Interface mutations in a nanobody designed against a peptidyl-prolyl cis-trans isomerase

The starting design is a 113-residue nanobody that sits on a peptidyl-prolyl cis-trans isomerase from a Chloroflexota bacterium, mainly through its CDR2 loop. All structures here are computed, and each effect comes from comparing predicted interfaces, not from measurement. Residues are numbered sequentially along each chain, without an antibody numbering scheme.

Target: MDQDKAATVELDNGGSFTFTLHADKAPRTVDNFIAKATSGFYDGLSFHRVVPGFVAQGGDPKGTGTGGGSQPTELNDLPFDKGAVGVARGGDISVSNDAQWFVCTGDAPHLDGKYTNFGTITAGQDVVDRITVGTRIKSIGVA

Starting design: QVQLQESGGGLVQPGGSLRLSCAASGTGYRFIDHGWYRQAPGKERELVASISIFGLTDYAESVEGRFTISRDNVKNTLYLQMNSLKPEDTAMYYCRDDFSESWGQGTQVTVSS

Co-folded model of the target and the binder:
């Protein structure tokens, strides 16, 4: 790929946001996200956890935070500034959730080098900042 | 400089229950990765249960279904509910803050047959 792809997330509240996918920094994570997005895996799934000034977290097929499978963590040098897109994980730094992801609604430098950073918001940060628990993804397009 | 204080250990009969607490204080982020570890005499310290800043939990196979980790973000307290205790659960139990790599002083759990 000569240029990074972007994901555009359409929400059930009428808003949308777009982020760049950092395939050079997190290639396996980006491939997995694209596969799930384009197959409709995220359609209808919610942002089940929202922490004001920190993250909006979603993508769990169960909607509870307990769902999803595993994928390798792809650490890199991208900072978790506001608008960074990352992958949720449990306590084992080497293993990340393969479905649950989050968008930073504030700077989160304590995540730097400890979580997979695979995207950066390019449009619609104001939409992300207004996500509430239970907001659903209508669709994710990748271009 | 996160400070961690464990409590709730004690002597219990097999099949009994205990609830361990870990109060966190000090500077830094309060919503970070945490874990409970244990160390029996002559053995290495092992992970028992963890909960990440994103709420995902992991359990050692030996305790799955019996132990539950949880966190109260208002009280800054990490819990380990231990049910169906066995003599092999006897150990010093420690909480750990993965970000600061801080450990508590430990609380002893003894399950006597």
């Amino acid at each position: 790929m000569d240029q990074d792809k972007a994901a555009t997330v359409e929400l059930d509240n009428g808003g949308s946001f777009t982020f760049t996918l950092h395939a050079d920094k997190a290639p396996r994570t980006v491939d997995n996200f694209i596969a799930k997005a384009t197959s409709g895996f995220y359609d209808g799934l919610s942002f089940h956890r929202v922490v004001p000034g920190f993250v909006a977290q979603g993508g769990d097929p169960k909607g509870t935070g307990t769902g999803g499978g595993s994928q390798p963590t792809e650490l890199n040098d991208l900072p978790f500034d506001k608008g960074a897109v990352g992958v949720a994980r449990g306590g084992d730094i080497s293993v990340s959730n393969d479905a649950q992801w989050f968008v930073c609604t504030g700077d989160a430098p304590h995540l730097d080098g400890k979580y997979t950073n695979f995207g950066t918001i390019t449009a619609g940060q104001d939409v992300v900042d207004r996500i509430t628990v239970g907001t659903r993804i209508k669709s994710i397009g990748v271009a | 400089q996160v400070q961690l204080q464990e409590s709730g250990g004690g002597l219990v009969q097999p099949g009994g229950s205990l609830r361990l607490s870990c109060a966190a204080s000090g500077t830094g982020y309060r919503f970070i990765d945490h874990g409970w570890y244990r160390q029996a005499p002559g053995k290495e310290r092992e992970l028992v249960a963890s909960i990440s800043i994103f709420g995902l939990t992991d359990y050692a196979e030996s305790v799955e279904g019996r132990f539950t980790i949880s966190r109260d973000n208002v009280k800054n307290t990490l819990y380990l509910q231990m049910n169906s205790l066995k003599p092999e659960d006897t150990a010093m139990y420690y909480c750990r803050d993965d970000f600061s790599e801080s450990w508590g002083q430990g609380t002893q759990v003894t399950v006597s047959s």

Binder Phe54 occupies a largely hydrophobic pocket lined by the target's own Phe54, along with Val55, Gln57, Ala88, Phe102, Leu111 and Tyr115. Binder Ser52, Leu56 and Asp58 lie along the target loop from Ala88 to Gly91. In CDR1, Asp33 hydrogen-bonds to target Tyr115, while Ile32 joins Phe99 of CDR3 against target His110. Framework Arg71 lies near a like charge, target Arg49. Every mutation is in the binder and is made on the running best, initially this design.

1. The first candidate changes phenylalanine 54 to methionine, replacing the ring that fills the pocket. According to the prediction, this variant binds the target better than the starting design, and it becomes the running best. Met54 no longer packs against target Gln57 but keeps the backbone hydrogen bond to it and the other pocket contacts. A flexible, unbranched chain may fit the cavity more easily than a rigid ring.

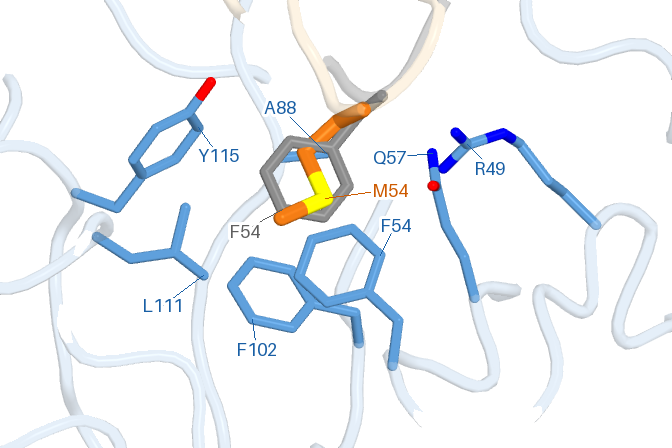
Phenylalanine 54 to methionine among target Phe54, Gln57, Phe102, Leu111 and Tyr115, with the old side chain gray, the new one orange and target residues blue. In every panel, a dashed line is a polar contact in that particular model; the text follows the consensus of the predictions, so the two can differ.

2. Isoleucine 53 to alanine trims a side chain that rests on target Phe54 and Tyr115, at a position whose backbone hydrogen-bonds to target Arg49. From what the model says, the mutation likely enhances binding greatly, and it is carried forward. Ala53 gives up the contact with target Phe54, keeps the others and adds a backbone hydrogen bond to Tyr115. The smaller side chain probably lets the loop settle closer.

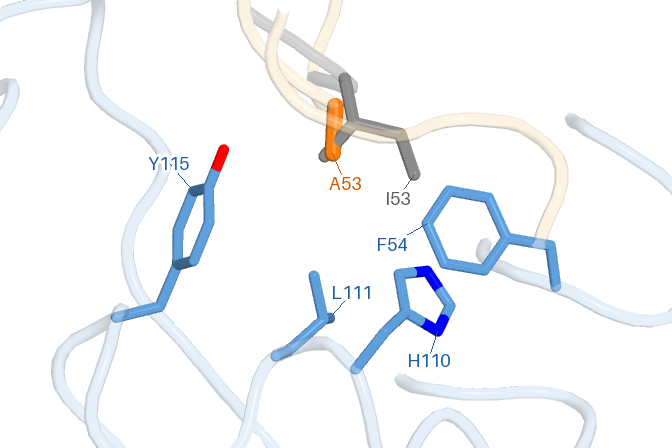
Isoleucine 53 to alanine, with target Phe54, His110, Leu111 and Tyr115.

3. Methionine 54 to phenylalanine returns the ring to the pocket, now beside Ala53. Were the binder to take on this mutation, the predicted result would be a large loss of binding, so Met54 stays. The ring touches the same target residues as methionine, although binder Tyr29 loses contact with target His110. The pocket contacts do not explain the loss, which may reflect how the bulkier side chain seats the binder.

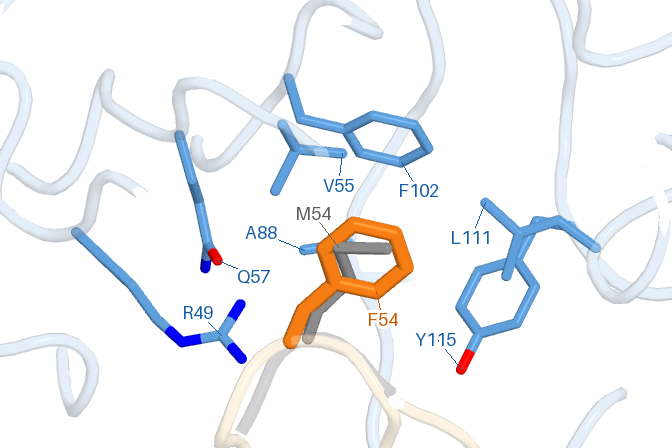
Methionine 54 to phenylalanine, with target Val55, Gln57, Ala88, Phe102, Leu111 and Tyr115.

4. Phenylalanine 31 to isoleucine alters a CDR1 residue that, in the running best, packs against target Val51 and Phe54 and hydrogen-bonds through its backbone to His110. The variant is predicted to bind far worse and is dropped. Ile31 makes no stable contact, binder Tyr29 and Phe99 both leave His110, and Phe99 meets target Ile93 instead. Branching next to the backbone may disturb the loop and shift the whole binder.

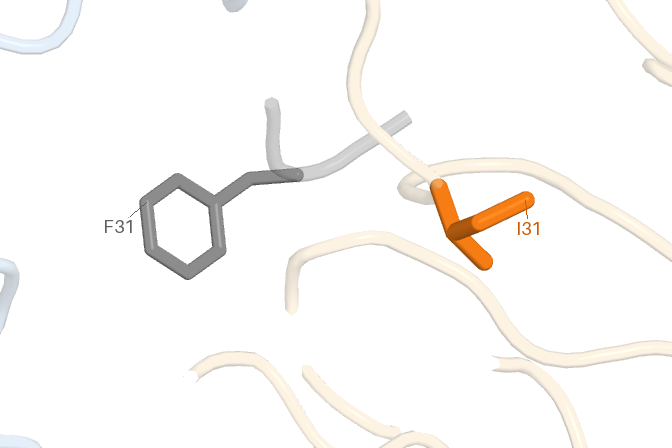
Phenylalanine 31 to isoleucine, with the earlier binder overlaid on the new pose and no target residue near enough to draw.

5. This candidate combines aspartate 33 to glutamate with methionine 54 to leucine. Asp33 forms a salt bridge with target Arg89 and both hydrogen-bonds to and packs against Tyr115, while Met54 fills the pocket. The model indicates that the pair likely diminishes binding sharply, and it is not kept. Glu33 preserves the aspartate's contacts, but Leu54 loses target Phe54. Binder Leu56 gains target Ala88, and Tyr29 leaves His110. Branched leucine may fit the pocket poorly, though the two effects are not separated.

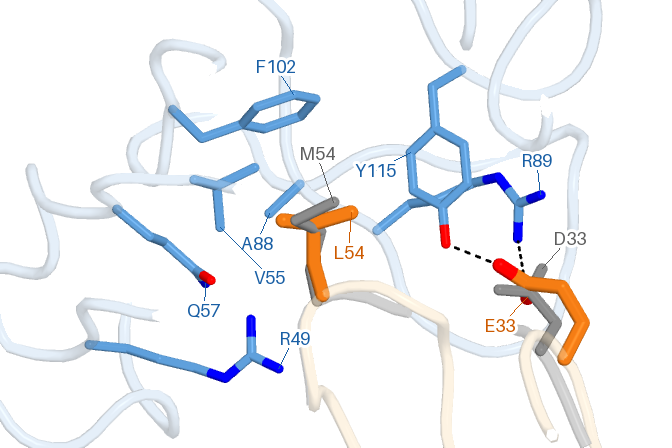
Methionine 54 to leucine and aspartate 33 to glutamate, with target Val55, Gln57, Arg89, Phe102 and Tyr115.

6. Phenylalanine 99 to aspartate puts a charge where CDR3 leans on target His110. Adopting it would leave predicted binding about the same, so the running best stands. Asp99 forms a salt bridge with target Lys114, which plausibly offsets the lost packing.

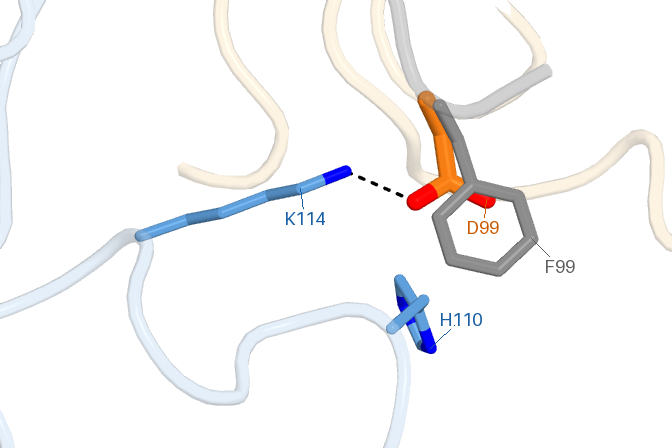
Phenylalanine 99 to aspartate, with target His110 and Lys114.

7. Tyrosine 29 to asparagine is paired with serine 52 to isoleucine. Tyr29 rests on target Pro109 and His110, and Ser52 hydrogen-bonds to the backbone of target Arg89 and packs against Gly90. By the prediction, this variant binds far worse than the running best and is discarded. The model cannot place it reliably on the target. Isoleucine lacks the hydroxyl and may crowd the target loop, but either mutation could be responsible.

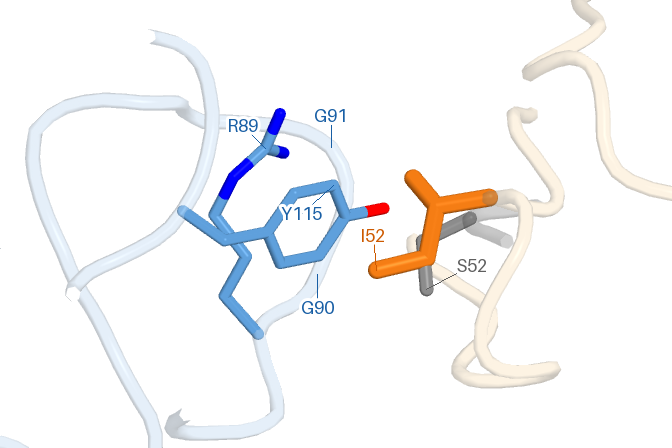
Serine 52 to isoleucine, with target Arg89, Gly90, Gly91 and Tyr115.

8. Leucine 56 to alanine shortens a side chain that packs against target Arg89 and Asn97. The model suggests that this likely weakens binding severely, and Leu56 is retained. The variant has no dependable docked position. Leucine's nonpolar bulk probably helps hold CDR2 against the Arg89 loop, which a methyl group may be too short to do.

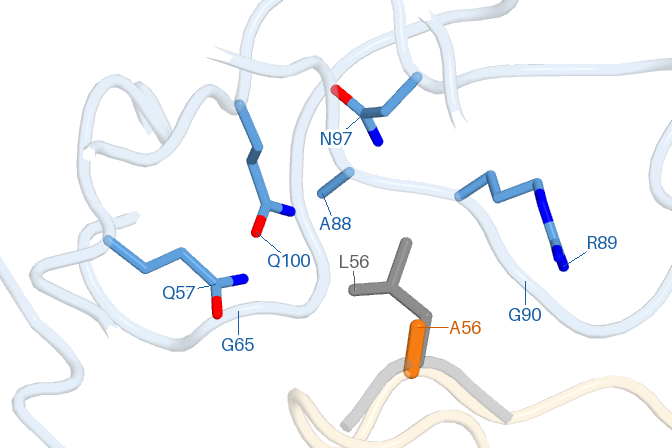
Leucine 56 to alanine, overlaid on the earlier design's pose, with target Ala88, Arg89, Gly90 and Asn97.

9. Histidine 34 to asparagine accompanies phenylalanine 99 to aspartate. His34 has no stable target contact, and Phe99 touches target His110. With both mutations, the expected result would be essentially no change in binding, and neither is kept. Asp99 again pairs with target Lys114, while Asn34 stays off the target. The resemblance to candidate 6 suggests that this change at position 34 matters little.

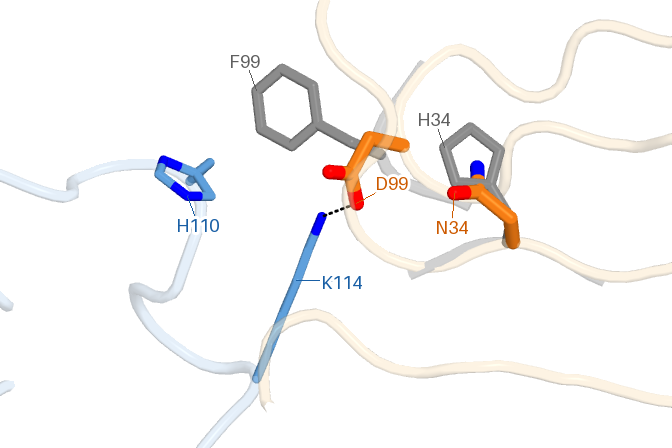
Phenylalanine 99 to aspartate and histidine 34 to asparagine, with target His110 and Lys114.

10. Tyrosine 29 to histidine places a smaller ring where the binder meets target Pro109 and His110. According to the prediction, the variant binds about as well as the running best, which is unchanged. His29 holds no lasting contact, so the tyrosine's packing appears dispensable. Its loss in candidates 3 to 5 is therefore unlikely to be the main cause of those results.

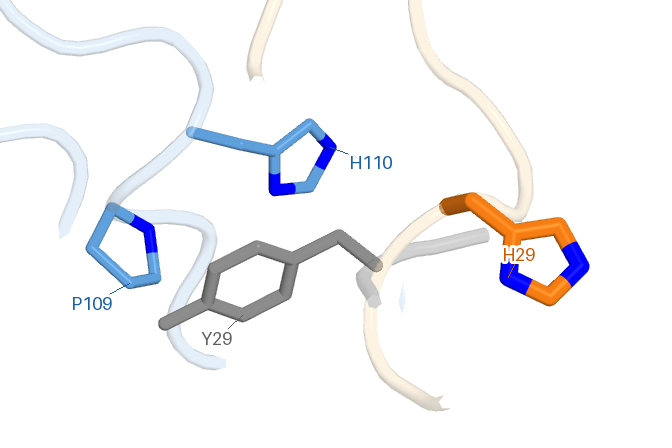
Tyrosine 29 to histidine, with target Pro109 and His110.

11. Aspartate 33 to isoleucine substitutes a nonpolar side chain for the partner of target Arg89 and Tyr115. From what the model says, this likely reduces binding greatly, and it is set aside. No reliable bound arrangement emerges. Isoleucine can form neither the salt bridge nor the side-chain hydrogen bond, so an acidic group seems important here.

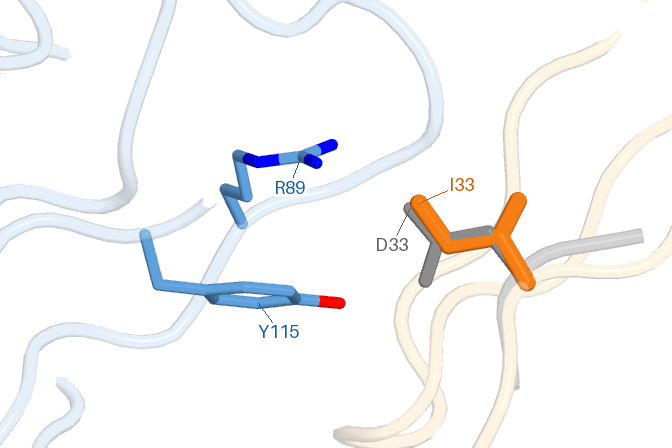
Aspartate 33 to isoleucine, with target Arg89 and Tyr115.

12. Aspartate 58 to alanine removes the carboxylate that hydrogen-bonds to the backbone of target Gly91. Were the binder to take this on, it would be expected to lose binding, so Asp58 remains. Ala58 only grazes Gly91. The missing bond probably loosens this edge of CDR2.

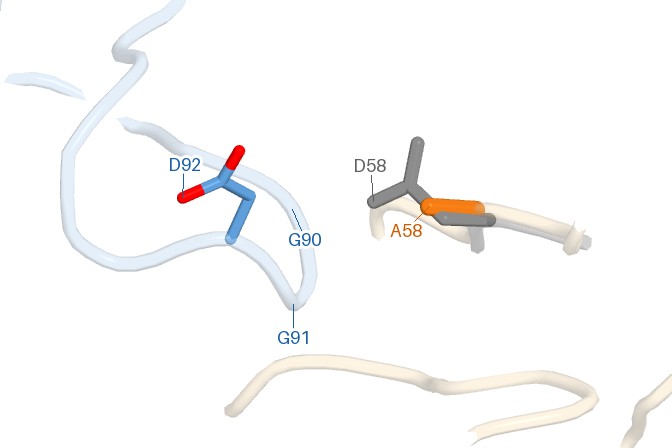
Aspartate 58 to alanine, with target Gly90, Gly91 and Asp92.

13. Phenylalanine 31 to leucine is combined with aspartate 33 to glutamate. Phe31 contacts target Val51, Phe54 and His110, and Asp33 engages target Arg89 and Tyr115. The variant is predicted to bind better than the running best, and both mutations are carried forward. Leu31 loses Val51 but, unlike isoleucine, keeps target Phe54 and the backbone hydrogen bond to His110. Glu33 retains the aspartate's contacts, and binder Arg30 replaces Tyr29 against His110. CDR1 may sit more comfortably, but neither mutation can be credited alone. The presence of Glu33 here makes Leu54 the likelier liability in candidate 5.

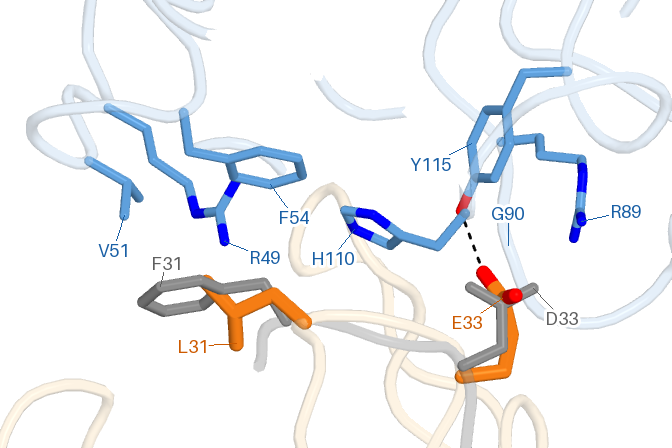
Phenylalanine 31 to leucine and aspartate 33 to glutamate, with target Val51, Phe54, Arg89, His110 and Tyr115.

14. Arginine 30 to leucine is paired with serine 52 to isoleucine. Arg30 rests on target His110, and Ser52 engages target Arg89 and Gly90. The model indicates that the pair likely diminishes binding heavily, and it is not adopted. The position of the binder becomes uncertain, as in candidate 7. The shared Ile52 is the natural suspect, although it is never tested alone.

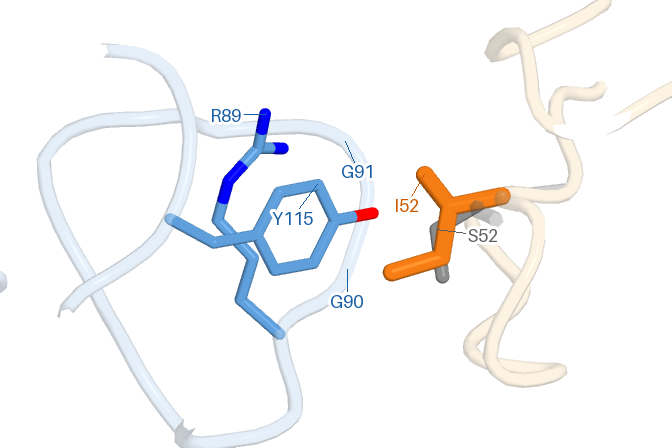
Serine 52 to isoleucine, overlaid on the earlier design's pose, with target Arg89, Gly90, Gly91 and Tyr115.

15. Arginine 30 to glutamate reverses the charge of a residue lying against target His110. Making this mutation would bring a large predicted loss of binding, so Arg30 stays. Glu30 forms a salt bridge with target Arg49 and packs against Val51, while binder Ile32 leaves His110 and Glu33 loses both its contacts with Tyr115. The new charge pair seems to pull CDR1 out of place.

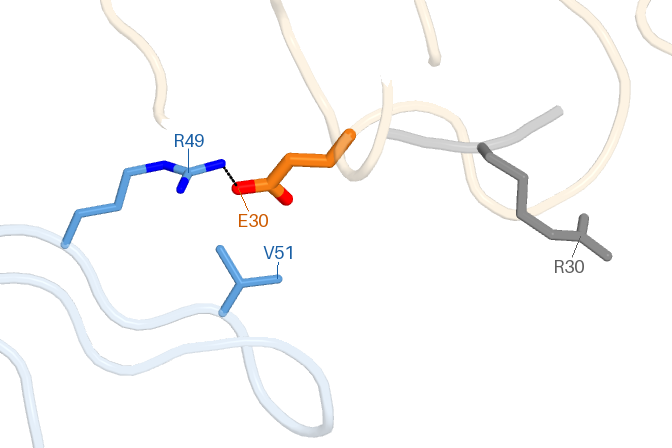
Arginine 30 to glutamate, with the earlier binder overlaid on the new pose beside target Arg49 and Val51.

16. Glycine 55 to aspartate is combined with phenylalanine 99 to aspartate. Gly55 only brushes target Arg49, and Phe99 packs against target His110. According to the prediction, this variant binds worse than the running best, and it is dropped. Asp55 packs against Arg49 and forms a salt bridge with it, and Asp99 pairs with target Lys114. Because Asp99 was about neutral earlier, suspicion falls on Asp55.

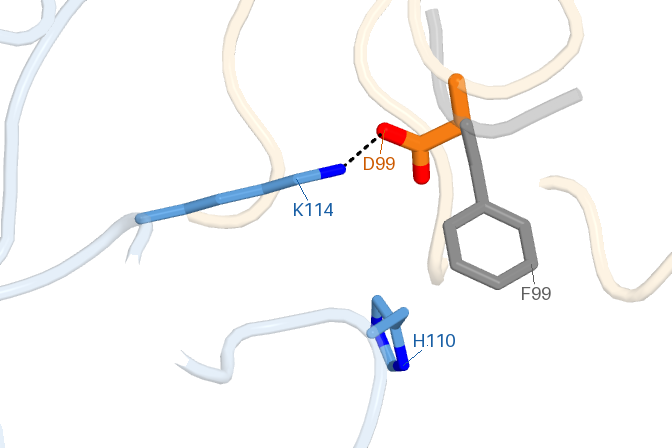
Phenylalanine 99 to aspartate, with target His110 and Lys114.

17. Glycine 55 to aspartate is made alone, at the point where the binder skims target Arg49. From what the model says, it likely diminishes binding, and Gly55 is kept. The packing and salt bridge with Arg49 recur, so the contacts do not explain the loss. Glycine may permit a backbone turn beside Met54 that aspartate strains.

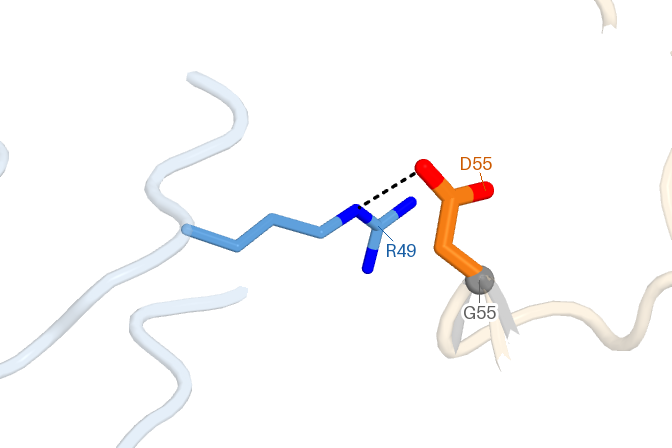
Glycine 55 to aspartate, with target Arg49.

The overall best is candidate 13, which carries Leu31, Glu33, Ala53 and Met54. Its interface is modelled with confidence, and it is predicted to bind far better than the starting design.

Final design: QVQLQESGGGLVQPGGSLRLSCAASGTGYRLIEHGWYRQAPGKERELVASISAMGLTDYAESVEGRFTISRDNVKNTLYLQMNSLKPEDTAMYYCRDDFSESWGQGTQVTVSS

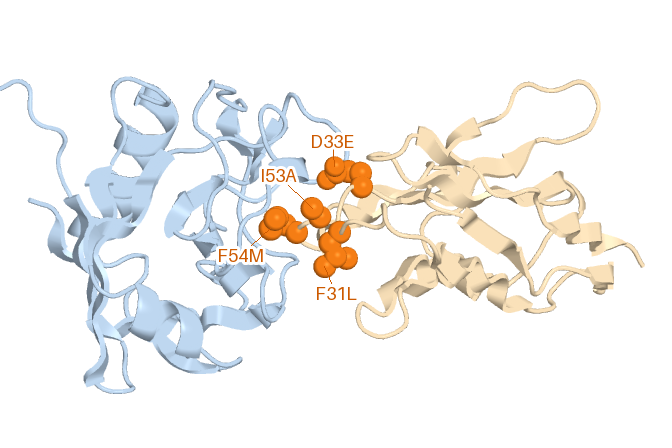
The whole final complex, with the target pale blue, the binder pale orange and the side chains that differ from the start as orange spheres.

Against this target, the predictions favor an interface carried by CDR2. The pocket prefers flexible, nonpolar methionine at binder position 54, flanked by a small alanine at 53 and glycine at 55. The target loop from Arg89 to Gly91 is best met by leucine's bulk at 56, a hydrogen-bond acceptor such as aspartate at 58 and probably a small, polar serine at 52. In CDR1, the predictions favor an acid at 33 for target Arg89 and Tyr115, leucine or phenylalanine at 31 for target Phe54, and arginine at 30 beside His110. Positions 29, 34 and 99 tolerate histidine, asparagine and aspartate, respectively.

The predictions disfavor a ring, and probably leucine, at 54, along with isoleucine at 31, 33, 53 and probably 52, and alanine at 56 or 58. They also argue against acids at 30 or 55, where a salt bridge to target Arg49 forms but modelled binding falls.